# Nanobody mutations at the interface with a BrnT family toxin

Target, a bacterial BrnT family toxin: MHERRFSWGANKAEANQQKHGVRFTDAVFVFGDPYRTERLDDRYGYGEERWVTTGMVRGRVLVVVYTEDTDEDNTTRLISARRARRDEQEGHYRARHRGS

Starting nanobody (VHH), numbered sequentially along the chain: QVQLQESGGGLVQAGGSLRLSCAASGSISSFYYIGWYRQAPGKQRELVAVIHGNIIAQADSVKGRFTISRDNAKNTVYLQMDSLRPEDTAVYYCNAESKYSPGLSYWGQGTQVTVSS

All structures and all effects on binding described here are computational predictions, not measurements.

## CDR2 and the CDR1 aromatics

Trial 1, A59M, left the modelled interface essentially unchanged. A59, in the binder's CDR2, only grazed target W8, and methionine grazed both W8 and A10. The longer side chain apparently found no surface to settle against. The starting design remained the reference, the best design so far.

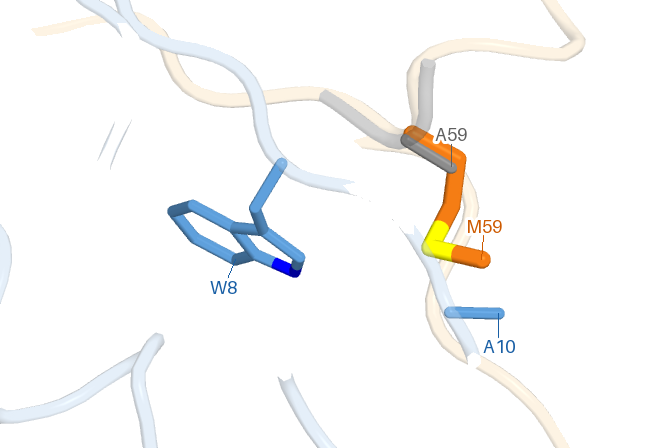
A59M beside target W8 and A10, with the old side chain in gray, the new one in orange and target residues in blue. The close-ups each come from a single predicted structure, whose polar contacts are dashed; the description keeps to bonds found in a majority of the models.

Trial 2, Y33N, made no appreciable difference to the modelled interface and was not kept. The CDR1 tyrosine had rested against target F29, and asparagine did the same, while the backbone of binder K99 gained a hydrogen bond to target R58. An aromatic ring did not seem to be required at position 33.

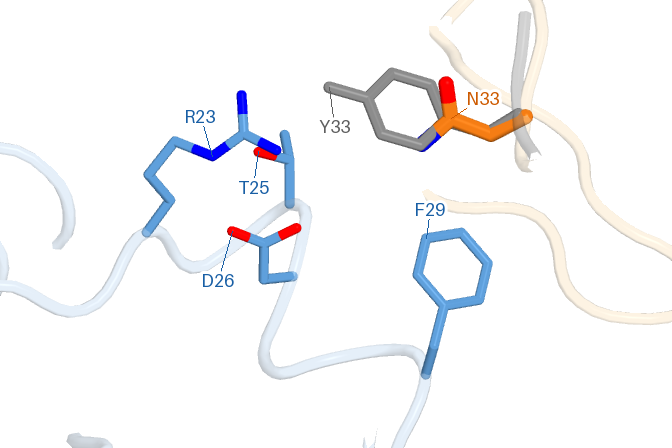
Y33N with target R23, T25, D26 and F29.

In trial 3, Y32F+S101I, the modelled interface improved, and the double mutant became the reference. In CDR1, F32 lay against target F29 and R58, as the tyrosine had. In CDR3, neither serine nor isoleucine at 101 made a lasting contact with the target. Dropping the hydroxyl may have suited a ring lying against F29 and the hydrocarbon part of an arginine, but the trial could not apportion the gain between the mutations.

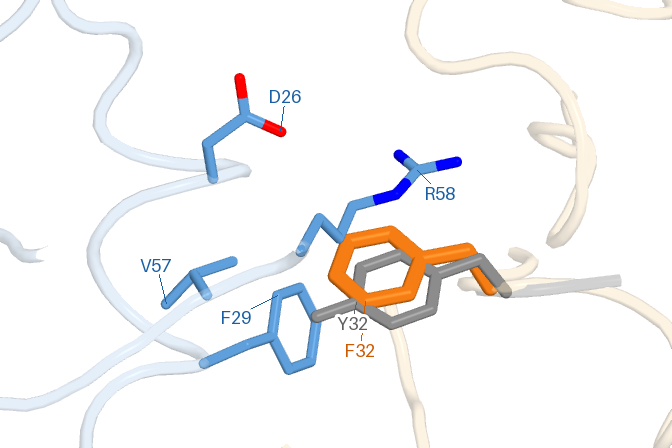
Y32F with target D26, F29, V57 and R58.

Trial 4 introduced N54Y, and the modelled interface held level. The CDR2 asparagine had hydrogen-bonded to the backbone of target H2 and paired backbone to backbone with target R4. Tyrosine preserved the pairing, leaned on R4, and exchanged the H2 bond for one to the backbone of target F31. The gains and losses seemed to balance, and N54 stayed.

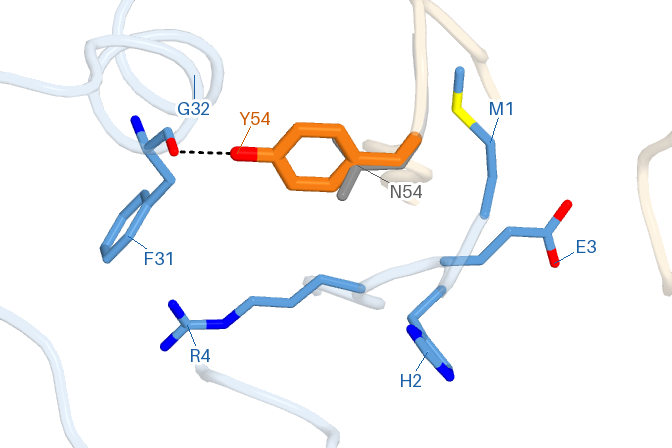
N54Y among target M1, H2, E3, R4, F31 and G32.

## The charged surface around target R23, D26 and R58

With E97M in trial 5, the modelled interface deteriorated. E97, in CDR3, had formed salt bridges with target R23 and R58, despite lying near the like-charged D26. Methionine offered only nonpolar contact with D26 and R58. Elsewhere, binder F32 lost its hold on target F29 and R58, and binder D60 its packing against target W8. New contacts from binder V50, A57 and I101 did not compensate. The salt bridges were probably worth more than relief from the repulsion, and E97 was retained.

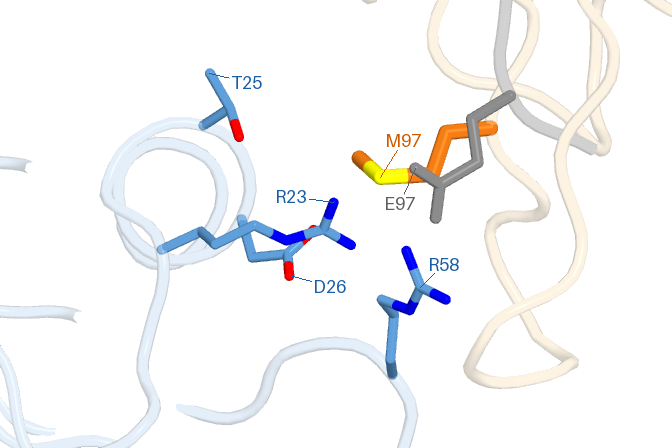
E97M with target R23, T25, D26 and R58.

Trial 6, Y33E, caused the modelled interface to deteriorate and was discarded. Glutamate still touched target F29, as tyrosine had, but brought a negative charge close to target D26. Since neutral asparagine had been tolerated here, the charge was a likelier cause than the missing ring.

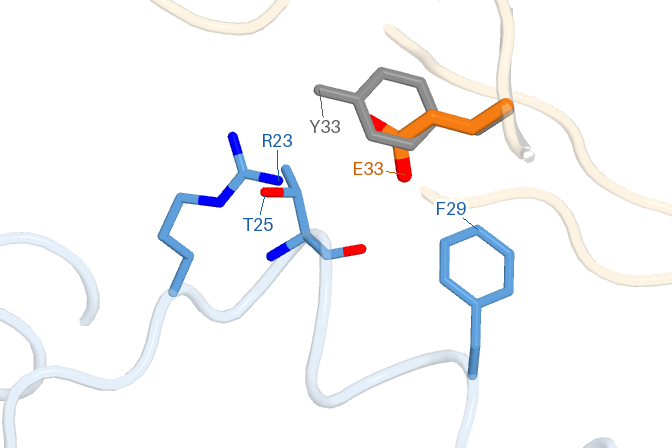
Y33E near target R23, T25 and F29.

Trial 7, S98D, improved the modelled interface and was carried into the reference alongside F32 and I101. Both serine and aspartate at this CDR3 position hydrogen-bonded to target R58 through their backbone, and the only new contact was a distant one, binder N54 against target H2. The carboxylate formed no salt bridge. It may have complemented the nearby arginines at longer range or steadied the loop, but the contacts did not establish why it helped.

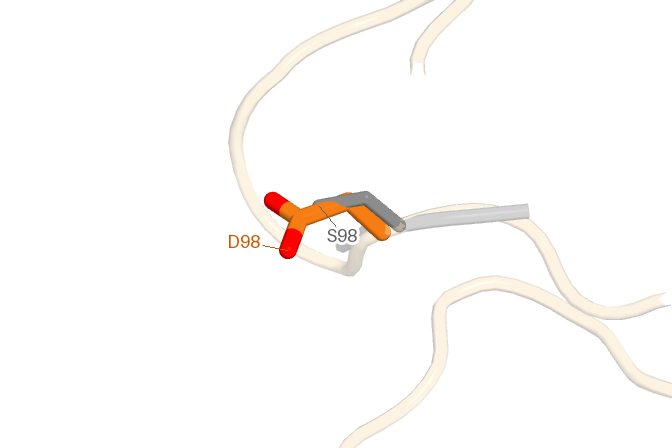
S98D, with no target residue close enough to be drawn.

## The CDR2 strand along target R4 to W8

In trial 8, A57W+G103Y, the modelled interface deteriorated sharply, and the pair was dropped. The binder could no longer be placed reliably on the target, so there were no new contacts to read. A57, in CDR2, had nestled against target W8 and V28, whereas G103, in CDR3, had no persistent contact. Tryptophan may have been too large for the alanine's space, although an effect of tyrosine on the CDR3 loop could not be excluded.

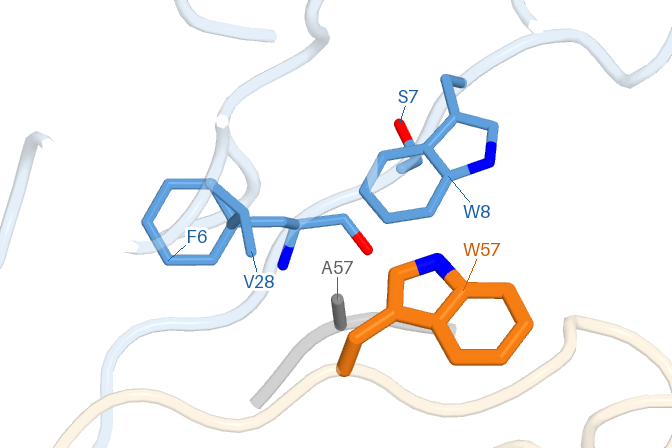
A57W with target F6, S7, W8 and V28.

After I56V in trial 9, the modelled interface was much as before. Like isoleucine, valine touched target E3 and made backbone hydrogen bonds with target R4 and F6, though binder N54 lost its packing against target H2. Both residues are β-branched and suit an extended strand, which plausibly preserved the pairing. The reference kept I56.

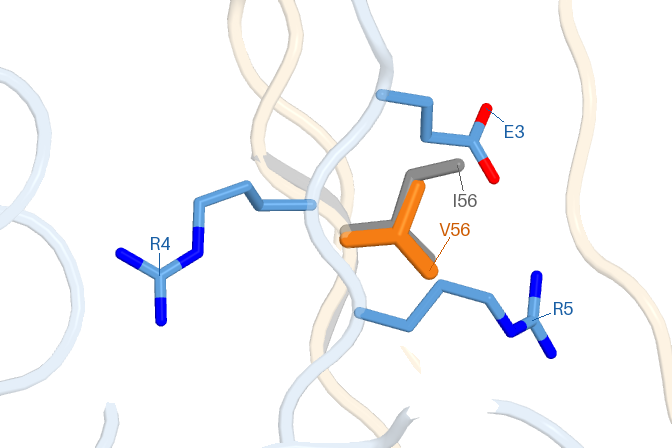
I56V alongside target E3, R4 and R5.

## Binder position 32 against target F29, V57 and R58

Trial 10, F32D, brought a severe deterioration of the modelled interface and was rejected. The reference phenylalanine had covered target F29, V57 and R58; with aspartate, no dependable binding arrangement emerged. A short, charged side chain presumably could not replace the ring on this largely nonpolar patch, even with an arginine at hand.

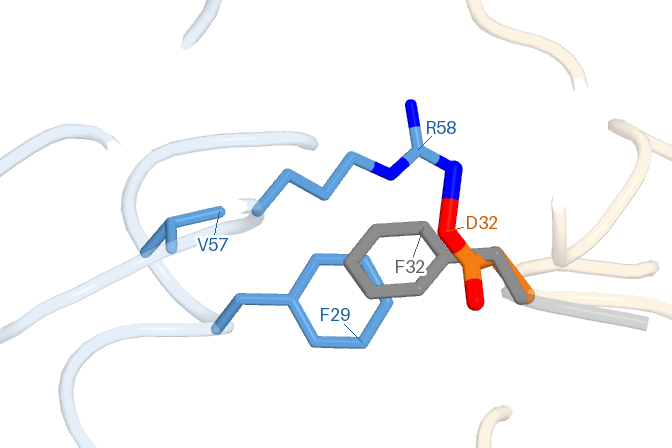
F32D with target F29, V57 and R58.

For F32Y+P102A, in trial 11, the modelled interface deteriorated, and neither mutation was kept. Tyrosine reached the same target residues as phenylalanine, F29, V57 and R58. In CDR3, proline had pressed against R58, which alanine only brushed, and binder N54 no longer packed against target H2. The result was consistent with a preference for phenylalanine over tyrosine, but losing the proline's contact and rigidity could equally have explained it.

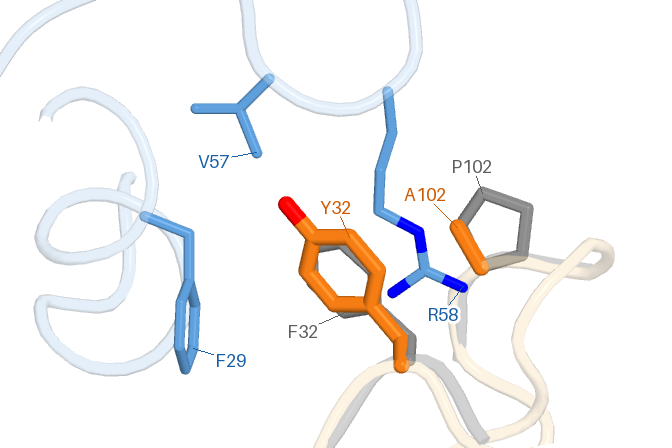
F32Y+P102A with target F29, V57 and R58.

Trial 12, F32W+G103R, left the modelled interface about level, so the reference stood. Tryptophan held on to target F29 and R58 but not V57. Where glycine had made no steady contact, R103 formed a salt bridge with target D26 and lay against target R23, at the price of positive charge near both R23 and R60 of the target. Binder K99 gained a backbone hydrogen bond to target R58, and binder N54 lost contact with target M1. Each mutation may have been neutral, or one may have offset the other.

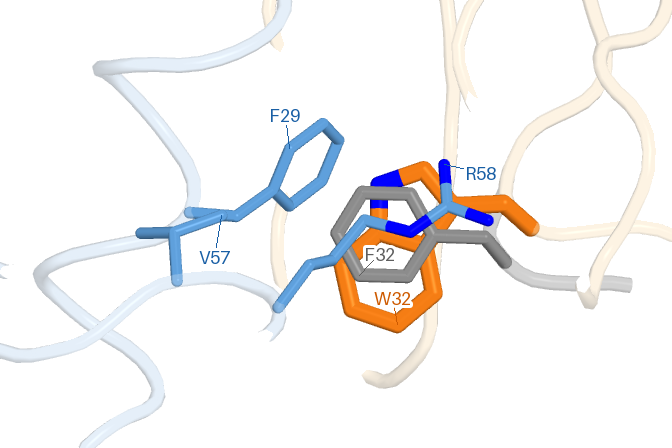
F32W with target F29, V57 and R58.

The modelled interface deteriorated markedly with F32V in trial 13, and F32 stayed. Valine scarcely reached target F29 and R58 and missed V57, all of which phenylalanine had covered. Binder P102 also lost its packing against R58, and binder N54 against target M1. Hydrophobicity alone was evidently insufficient: the position seemed to need the reach and flat face of an aromatic ring.

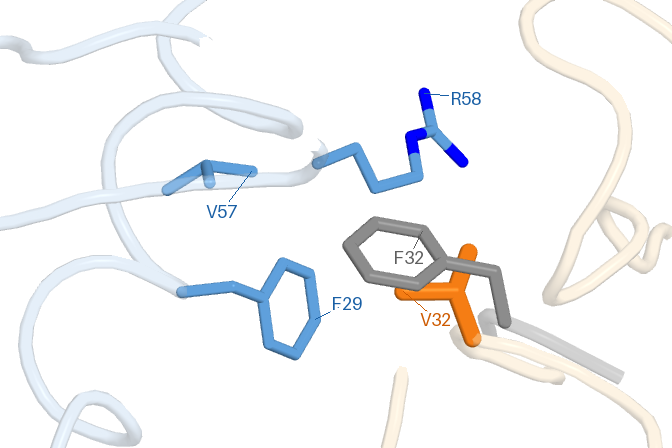
F32V with target F29, V57 and R58.

## Around target F29 and R58, and along the paired strand

Trial 14 made the CDR2 mutation H52R, which improved the modelled interface and joined F32, D98 and I101 in the reference. Histidine and arginine both lay against target F29, and the only other change was that binder N54 stopped packing against target H2. Arginine's long chain and flat, cationic head can sit favorably on an aromatic ring. That was a possible reason, though no new contact accounted for the gain.

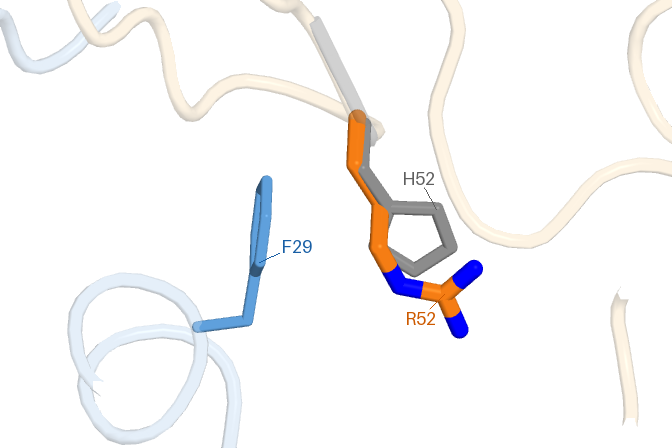
H52R against target F29.

Under F32P+D98Y, in trial 15, the modelled interface deteriorated drastically, with no trustworthy placement of the binder, and the pair was set aside. The mutations removed the ring that had covered target F29, V57 and R58, and replaced the aspartate whose backbone had bonded to R58. Given the results with valine and aspartate at 32, proline alone might have sufficed, but the effect of D98Y was not separable.

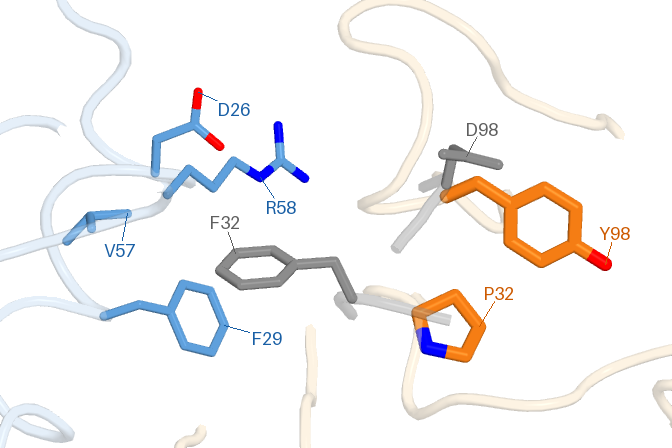
F32P+D98Y with target D26, F29, V57 and R58.

Trial 16 tested I56V on the reference that now carried R52, and the modelled interface did not shift appreciably. Valine matched isoleucine's contacts with target E3 and R5 and its backbone bonds to R4 and F6. Binder A57 gained contact with target F6, and binder D60 a backbone pairing with target W8, without a net benefit. I56 was retained.

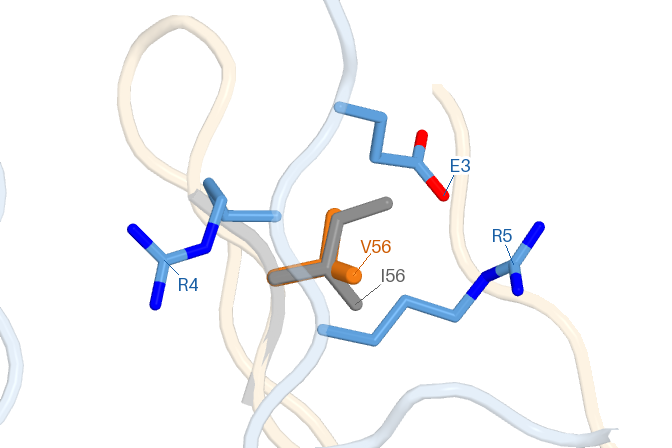
I56V with target E3, R4 and R5.

Trial 17, I56V+Y100D, produced no clear change in the modelled interface and was not adopted. V56 reproduced the isoleucine's strand contacts, with the same nearby gains as in trial 16 and added packing of binder D60 against target G9. In CDR3, Y100 had only skimmed target R58, and aspartate made no lasting contact. Since I56V alone had been neutral, position 100 appeared to contribute little.

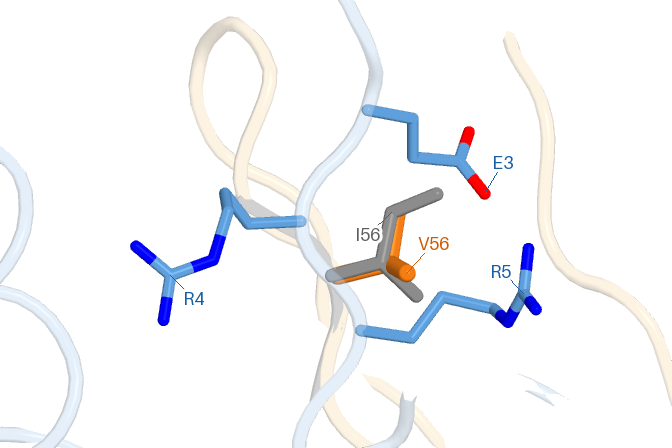
I56V beside target E3, R4 and R5.

With K99A in trial 18, the modelled interface stayed about the same, and the reference was unchanged. The CDR3 lysine had made only glancing contact with target R58, while alanine hydrogen-bonded to it through the backbone. Such a bond needs no particular side chain, and the lysine seemed dispensable.

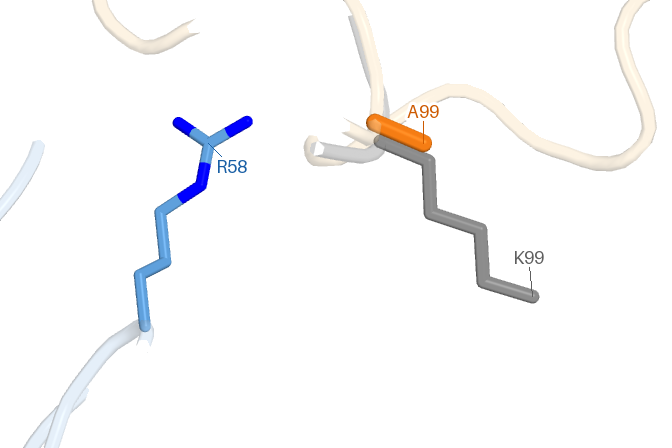
K99A next to target R58.

## What the target favors in a binder

The best design was the reference set in trial 14, carrying Y32F+H52R+S98D+S101I. Its modelled interface was greatly improved over the start and was predicted with confidence.

Its sequence: QVQLQESGGGLVQAGGSLRLSCAASGSISSFFYIGWYRQAPGKQRELVAVIRGNIIAQADSVKGRFTISRDNAKNTVYLQMDSLRPEDTAVYYCNAEDKYIPGLSYWGQGTQVTVSS

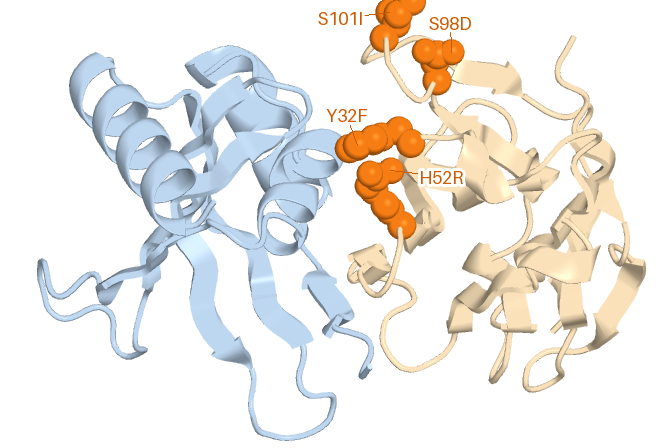
The whole final complex, with the target in pale blue, the binder in pale orange and the side chains that differ from the start as orange spheres.

The predictions favored a large aromatic side chain at binder position 32, spanning target F29, V57 and R58. Phenylalanine served in the best design, and every variant with a small residue there fared far worse. Target F29 was also flanked by binder position 52, where arginine outdid histidine, and position 33, which accepted tyrosine or asparagine but disfavored glutamate, probably because of target D26.

In CDR3, the models favored acidic residues at 97 and 98: E97 bridged target R23 and R58, and D98 helped for less evident reasons. P102 packed against R58 and seemed worth preserving, though neither its role nor that of I101 was isolated. The side chains at 99 and 100, like that at 59 in CDR2, appeared to matter little.

The other side of the modelled interface rested on backbone pairing of binder N54, I56 and Q58 with target R4 and F6, which tolerated tyrosine at 54 and valine at 56. Binder I55 covered target F6, F29 and F31, and framework residues L47, D60 and K63 added contacts, but these were never varied. A57 fitted against target W8 and V28, and the one double mutant that enlarged it suggested keeping it small. The clearest things to avoid, as predicted, were removing the ring at 32, giving up the salt bridges at 97 and placing negative charge at 33.